A nanobody against an SKP1 POZ domain protein, swap by swap

The starting design was a nanobody, modelled with all three of its CDR loops and part of its framework against a largely helical patch of the target, an SKP1 component POZ domain-containing protein from Vitrella brassicaformis. Every structure and every effect on binding here was computed, not measured.

The target: MIKVQSADGELVEIPLEAARRSNVVKGILEGASDESQITLPIDAHLLNMVFHKYCGHYAGREIPVIKPPLQSTDHIGEVLLLEREVLGTADRQELYQVMKAADCLDLQSLLQLTYAAMACHIRFDQTGPAVALSKRSRLVKL

The starting nanobody: QVQLVESGGGLVQPGRSLRLSCAASGYGRIIKYAAWYRQAPGKQRELVASIFSDGTTKYADSVKGRFTISRDNGKNTVYLQMNSLKPEDTAVYYCNVGGNGYWGQGTQVTVSS

In silico complex, binder last:
């Protein structure tokens, strides 16, 4: 476990494995010979979402690569369900805050997930209900 | 491949200034975290200054007010401006940018009469 001083003044303990998934934290730890506490410019709530929720979900496992959604509506649903499962953000503002934290921490896998989820929310708003209704209308006519 | 090229070290008299540079080539993204460390002979490596992507900086007490860390994201370059140099600042200075073991080769700074 390492101790992290948050931007809002709280002390958050995170597992070393989780910490090393962030290139920023990994770089700080590589520079310190015996440092057990570090300071990050990120609020405690976001540190918990990143290092406990997200990294905890993938503890001891490889994190899969998430490709951007291009065309498939099935892929949109898969990305949004995955984001809910591994992060469970309350709304799109919180998802954006997690994306900014992932960018600050240089945690590429989480940045990919949050970016894909943001893109999926935008595309779902533009196409979701109307497309789904159109498909239902065709099936009923058959 | 990532390479870090350090420059700006040298021999100077007390009270003078030096500016260290650390240019990252092949890095491929904006530097999110950078730090300068120094190691004097027979001593452990110590943090001198660090900077995060939001501009937050941290300094060792021994250099506060004399040293300034900065970066130029357009050039992927990190700087250490060292003013009012003292003999105690004599060391090899190392640059570190992000994780994955990206370190400079070190540059010697010698402050002596």
């Amino acid at each position: 476990m390492i101790k992290v001083q948050s931007a809002d003044g709280e002390l958050v303990e995170i597992p070393l494995e989780a910490a090393r998934r962030s290139n920023v934290v990994k770089g700080i730890l590589e520079g310190a010979s015996d440092e057990s506490q570090i300071t990050l410019p990120i609020d405690a709530h976001l540190l918990n979402m990143v290092f406990h929720k997200y990294c905890g979900h993938y503890a001891g496992r490889e994190i899969p690569v998430i490709k951007p959604p291009l065309q498939s509506t099935d892929h949109i649903g898969e990305v949004l369900l995955l984001e809910r499962e591994v992060l469970g953000t309350a709304d799109r503002q919180e998802l954006y805050q997690v994306m900014k934290a992932a960018d600050c921490l240089d945690l590429q896998s989480l940045l990919q997930l949050t970016y894909a989820a943001m893109a999926c929310h935008i595309r779902f708003d533009q196409t979701g209900p109307a497309v789904a209704l159109s498909k239902r209308s065709r099936l009923v006519k058959l | 491949q990532v390479q870090l090229v350090e420059s700006g070290g040298g021999l100077v008299q007390p009270g003078r200034s030096l500016r260290l540079s650390c240019a990252a080539s092949g890095y491929g993204r904006i530097i999110k975290y950078a730090a300068w460390y120094r190691q004097a002979p027979g001593k452990q490596r110590e943090l001198v200054a660090s900077i995060f992507s939001d501009g937050t900086t941290k300094y060792a007490d021994s250099v506060k007010g004399r040293f300034t860390i900065s970066r130029d994201n357009g050039k992927n370059t990190v700087y250490l401006q060292m003013n009012s140099l003292k003999p105690e600042d004599t060391a090899v200075y190392y640059c570190n940018v992000g994780g994955n073991g990206y370190w400079g080769q070190g540059t010697q700074v010698t402050v002596s009469s």

Numbering runs sequentially along each chain, with no antibody scheme. In CDR1, Arg29 and Lys32 formed salt bridges with the target's Asp106 and Asp103, respectively, and Tyr33 lay against target Val24 and Ile28. In CDR2, Phe52 nestled among the target's Val24, Ile28, Leu40 and Pro41, and Asp54 leaned on that same proline. In CDR3, Gly99, Asn100 and Gly101 made hydrogen bonds along the target helix bearing Asn23, Lys26 and Glu30. Framework residues Tyr37 and Trp103 covered target Gly31, while Arg45 bonded to the backbone of target Glu30.

Each mutant was built on, and compared with, the best design so far, which we'll call the template.

1. With asparagine 100 swapped to arginine, predicted affinity for the target decreased. This CDR3 asparagine had hydrogen-bonded to target Asn23 and Lys26. A long, positive side chain may have been unwelcome near that lysine, but the mutant could not be placed reliably, so its contacts were unknown.

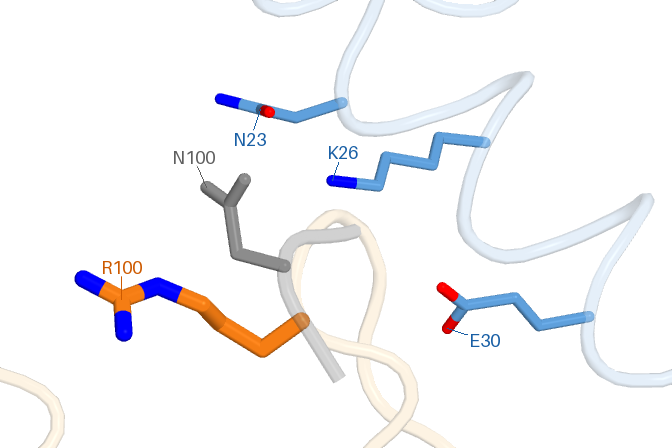
Asparagine 100 to arginine beside target Asn23, Lys26 and Glu30, with the old side chain gray, the new one orange and target residues blue. Only one of the repeated predictions is pictured each time, with dashes for its possible hydrogen bonds; the text follows the consensus of the predictions, so the two can differ.

2. Let's talk about asparagine 96 to methionine, at the base of CDR3. It made little difference to predicted binding. Asn96 had grazed target Gly27, and methionine rested against it more fully, but that closer fit apparently added little. The starting design remained the template.

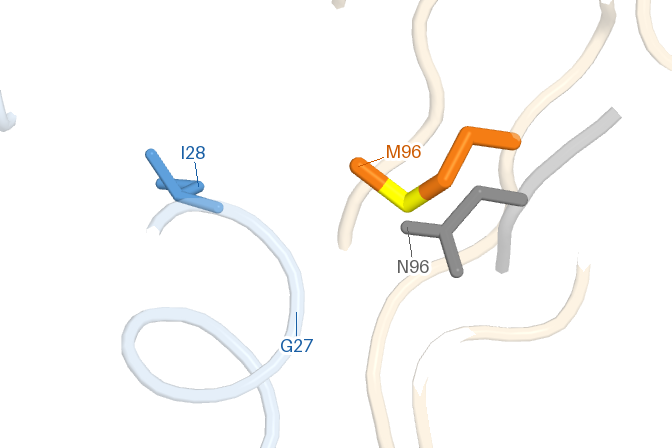
Asparagine 96 to methionine, with target Gly27 and Ile28.

3. The verdict on phenylalanine 52 to leucine, in CDR2, was greatly reduced predicted binding. The ring had spanned target Val24, Ile28, Leu40 and Pro41, and without it no trustworthy arrangement of the complex emerged. Leucine is also hydrophobic, but was probably too small to cover this patch.

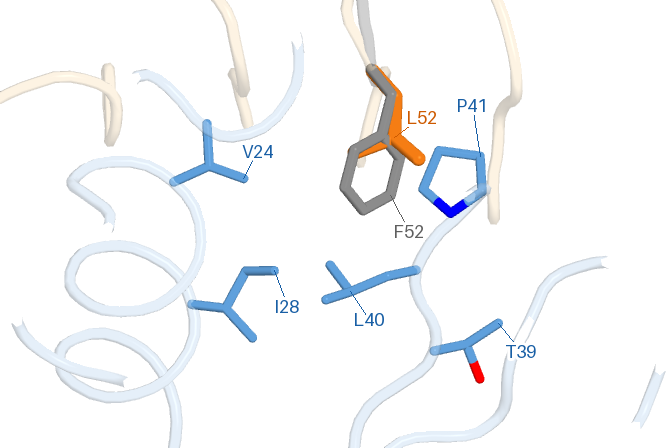
Phenylalanine 52 to leucine, laid onto the template's pose, with target Val24, Ile28, Leu40 and Pro41.

4. When aspartate 54 went to valine, computed affinity increased. In CDR2, the aspartate had held a charged group against the nonpolar ring of target Pro41. Valine kept that contact and also reached target Cys104, and its small hydrophobic side chain probably suited those neighbours better. This mutant became the template.

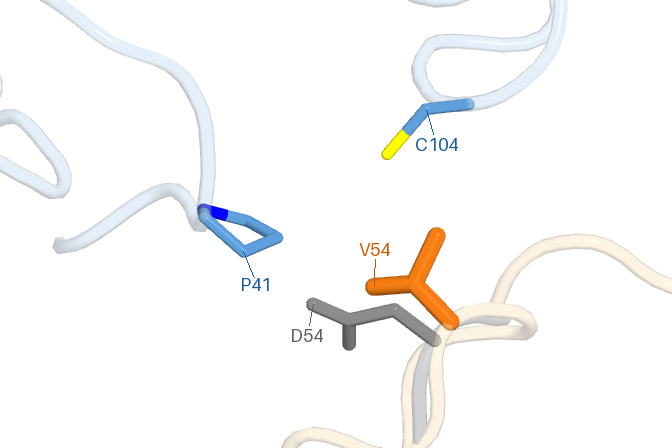
Aspartate 54 to valine, with target Pro41 and Cys104.

5. Let's take asparagine 96 to methionine together with asparagine 100 to histidine. The pair left modelled binding about where it was. Met96 again settled against target Gly27. In this template Asn100 only brushed target Asn23, Lys26 and Glu30, and histidine brushed Glu30 alone, while the binder's Arg29 lost its close packing with target Asp106. Small gains and losses may have cancelled, and the pair was not kept.

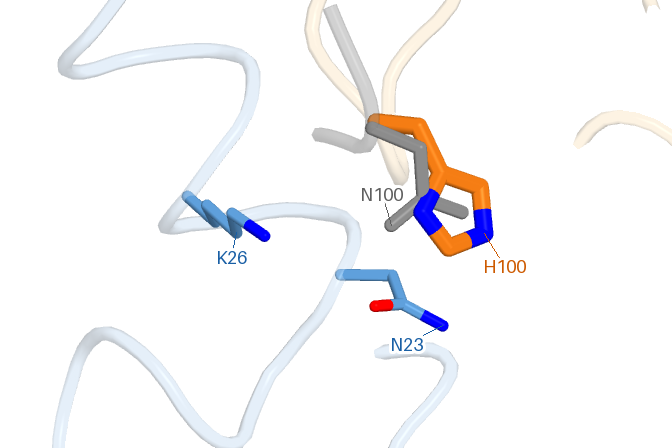
Asparagine 100 to histidine, with target Asn23 and Lys26.

6. The verdict on asparagine 96 to threonine plus glycine 98 to glutamine, both in CDR3, was improved predicted binding. Gly98 had only skimmed target Asn23 and Gly27, whereas glutamine reached across Asn23, Val24 and Asp106. Thr96 gave up the faint contact with target Gly27, and the binder's Arg29 stopped packing against Asp106. Glutamine filling unused space was a plausible explanation, but neither swap was tested alone. Both went into the template.

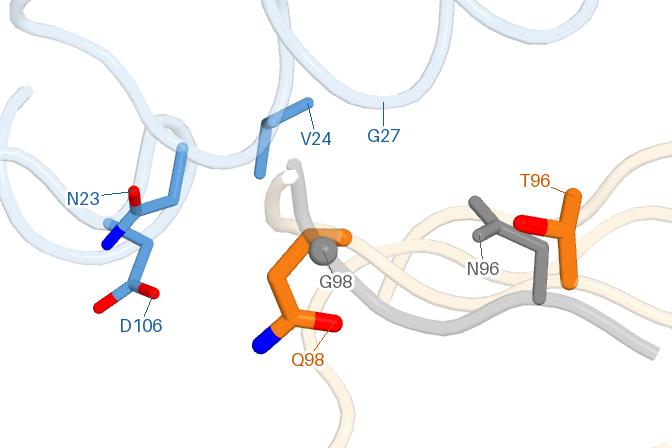
Glycine 98 to glutamine and asparagine 96 to threonine, with target Asn23, Val24, Gly27 and Asp106.

7. With phenylalanine 52 swapped to leucine on this newer template, predicted affinity fell steeply. This time the contacts could be read: leucine held on to target Pro41 but lost Val24, Ile28 and Leu40. That supported the idea that it took a broad ring to bridge this hydrophobic surface.

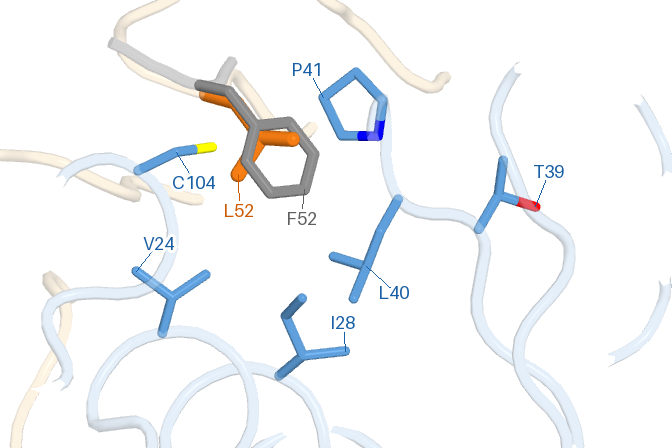
Phenylalanine 52 to leucine, with target Val24, Ile28, Leu40, Pro41 and Cys104.

8. Let's talk about lysine 32 to serine, in CDR1. It badly hurt computed binding. Lysine had formed a salt bridge with target Asp103 and lain against Asp106. The short, neutral serine managed only a hydrogen bond to the Asp103 backbone, and the binder's Phe52 slipped off target Ile28. Both reach and positive charge seemed to matter at this acidic spot.

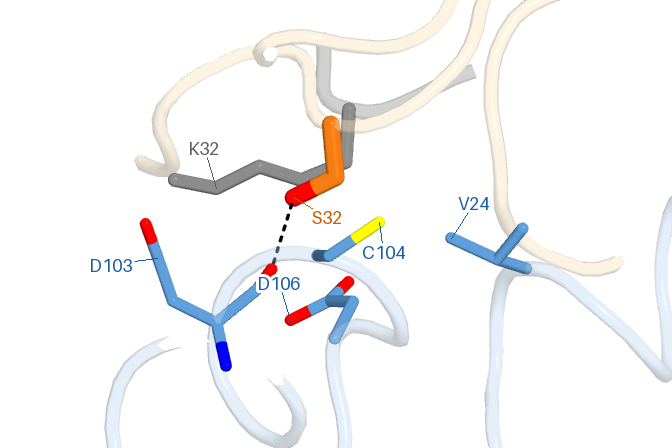
Lysine 32 to serine, with target Val24, Asp103, Cys104 and Asp106.

9. The verdict on arginine 29 to lysine, also in CDR1, was essentially unchanged predicted binding. Arginine's salt bridge with target Asp106 gave way to glancing contacts with Asn23 and Asp106. That bridge therefore appeared to carry little weight, however convincing it looked in the structure. The template kept Arg29.

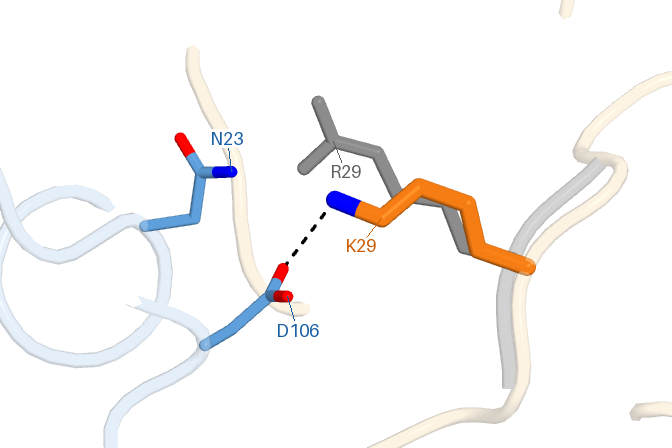
Arginine 29 to lysine, with target Asn23 and Asp106.

10. When glutamine 98 went to lysine and asparagine 100 to tyrosine, expected affinity dropped sharply. Gln98 had fitted against target Asn23, Val24 and Asp106, while Asn100 had lightly touched Lys26 and Glu30. The mutant's position on the target was too uncertain for contacts to explain the loss, and the blame could not be assigned to either swap.

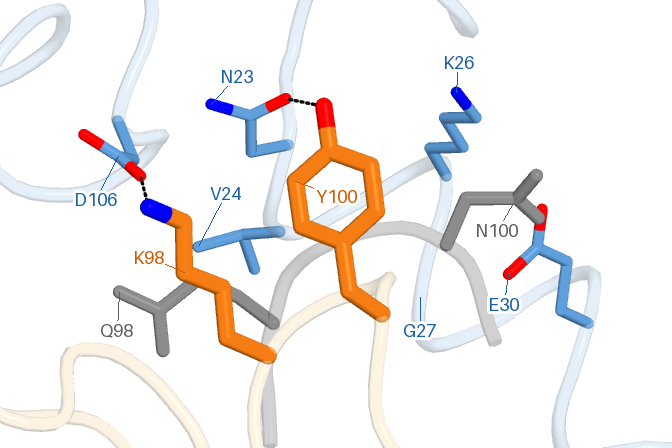
Glutamine 98 to lysine and asparagine 100 to tyrosine, with target Asn23, Val24, Lys26, Glu30 and Asp106.

11. Let's turn to glutamine 98 to phenylalanine. It did great harm to predicted binding. The ring still met target Asn23 and Asp106 but lost Val24, and a new backbone hydrogen bond from the binder's Asn100 to target Glu30 did not compensate. A rigid, nonpolar ring was probably a poor substitute for a flexible amide between those polar neighbours.

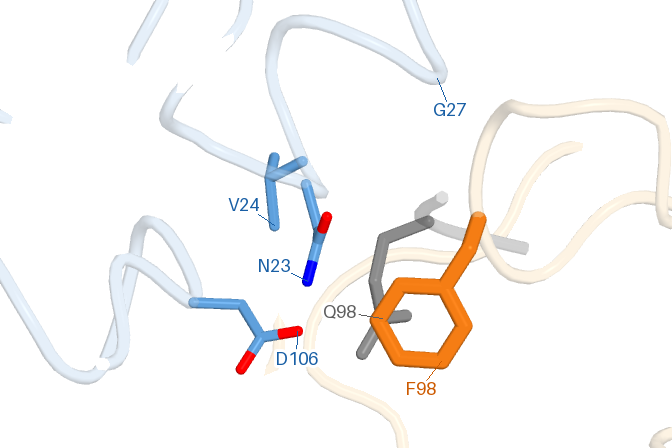
Glutamine 98 to phenylalanine, with target Asn23, Val24, Gly27 and Asp106.

12. The verdict on glycine 101 to lysine, in CDR3, was much weaker modelled binding. The glycine backbone had hydrogen-bonded to target Glu30, but lysine, despite its complementary charge, found no lasting contact. Further off, the binder's Gln98 lost target Val24 and Asp106, and its Phe52 lost Ile28. Glycine may have allowed a loop shape or close approach on which the wider interface depended.

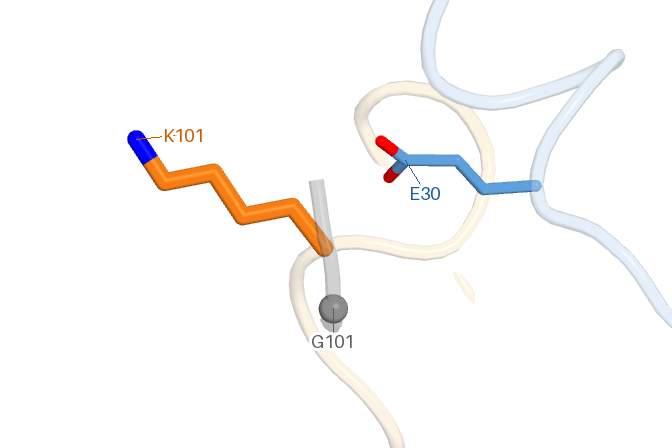
Glycine 101 to lysine, with target Glu30.

13. With valine 54 swapped to proline, predicted affinity decreased greatly. Valine had sat against target Pro41 and Cys104, and proline held neither. Being nonpolar was evidently not enough. Proline restricts the backbone and removes its amide hydrogen, which may have distorted the CDR2 turn.

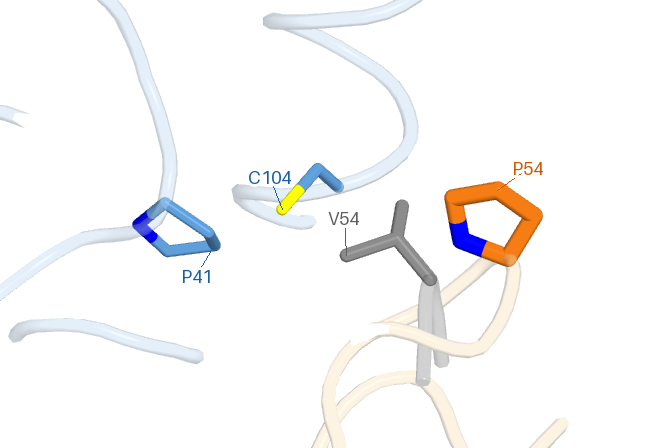
Valine 54 to proline, with target Pro41 and Cys104.

14. Let's consider arginine 29 to lysine with asparagine 100 to leucine. Together they hurt computed binding. Here Lys29 preserved the salt bridge with target Asp106, while Leu100 lost asparagine's light contacts with target Lys26 and Glu30. Since the lysine swap alone had been neutral on this template, the likelier cause was leucine, which offered those charged residues no polar partner.

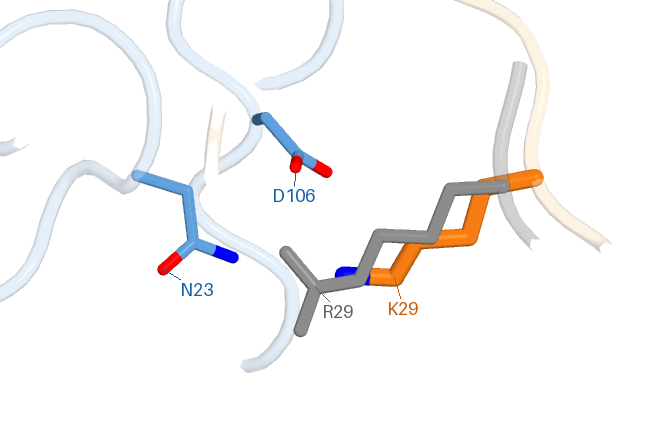
Arginine 29 to lysine, with target Asn23 and Asp106.

15. The verdict on asparagine 100 to histidine, by itself, was improved predicted binding. Where asparagine had merely grazed target Lys26 and Glu30, histidine made a hydrogen bond to Glu30, which apparently outweighed the loss of the salt bridge from binder Arg29 to target Asp106. In mutant 5, histidine had made no such bond and brought no net gain. Positions 96 and 98 were different there, so its value probably depended on the surrounding loop. His100 joined the template.

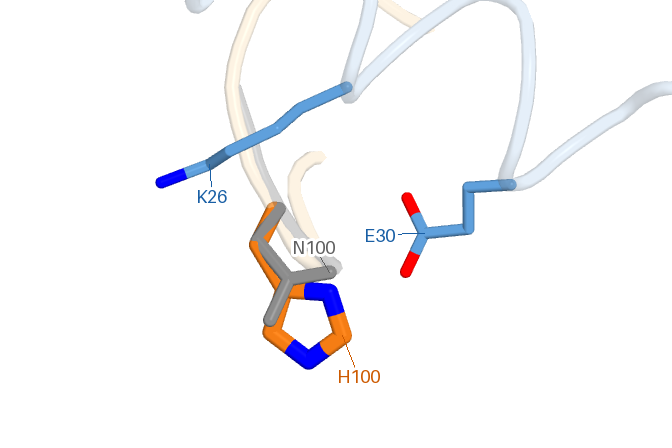
Asparagine 100 to histidine, with target Lys26 and Glu30.

16. When valine 54 went back to aspartate and histidine 100 went to arginine, predicted affinity decreased. Both residues at 54 lay against target Pro41, but aspartate returned a charge to that nonpolar contact. Arg100 lost the hydrogen bond to target Glu30 and came close to the like charge of target Arg20. The binder's Arg29 regained its salt bridge with Asp106, without rescuing the mutant. Earlier single swaps suggested that either change could have contributed, and the template stood.

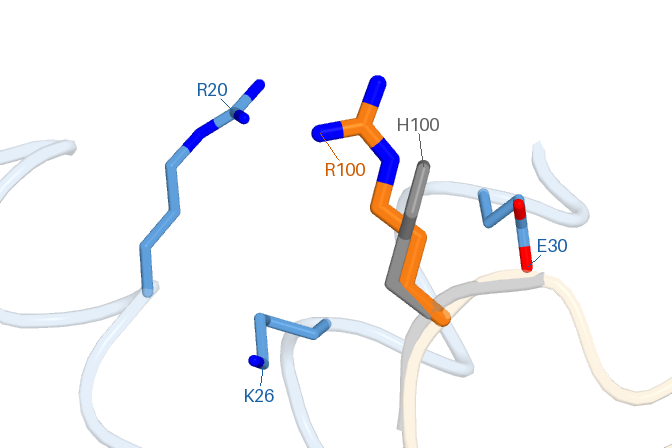
Histidine 100 to arginine, with target Arg20, Lys26 and Glu30.

The best design overall was mutant 15, predicted to bind far better than the start and with a confidently modelled interface. It carried aspartate 54 to valine, asparagine 96 to threonine, glycine 98 to glutamine and asparagine 100 to histidine.

Its sequence: QVQLVESGGGLVQPGRSLRLSCAASGYGRIIKYAAWYRQAPGKQRELVASIFSVGTTKYADSVKGRFTISRDNGKNTVYLQMNSLKPEDTAVYYCTVQGHGYWGQGTQVTVSS

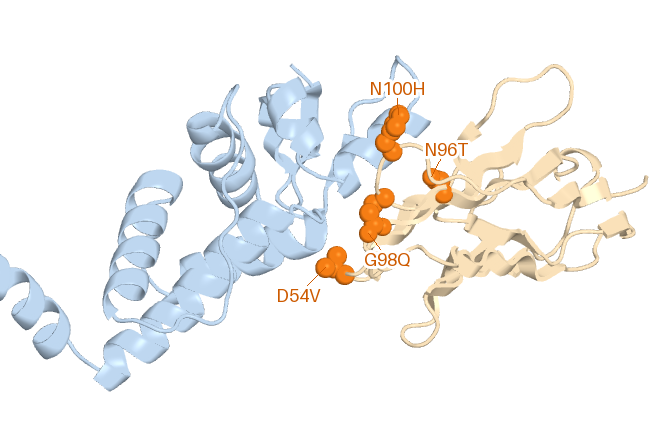
The whole final complex, with the target pale blue, the binder pale orange and the side chains that differ from the start as orange spheres.

So what did this target want from a binder? On its hydrophobic patch of Val24, Ile28, Leu40 and Pro41, the predictions favored a broad aromatic ring at binder position 52, flanked by Tyr33 and by a small hydrophobic valine at 54. At the target's acidic Asp103 and Asp106, they favored a long, positive lysine at 32 and a flexible, polar glutamine at 98, which arrived with Thr96 and ended up hydrogen-bonded to Asp106. The salt bridge from position 29 appeared dispensable.

Along the target helix, they favored glycine at 101 and, in this loop setting, histidine at 100, both bonded to Glu30. The binder's Gly99 and framework Tyr37, Arg45 and Trp103 also lined that helix, though like Tyr33 they were never varied. The predictions argued against shrinking 52 to leucine or 32 to serine, and against aspartate or proline at 54, phenylalanine at 98, arginine and probably leucine at 100, and lysine at 101.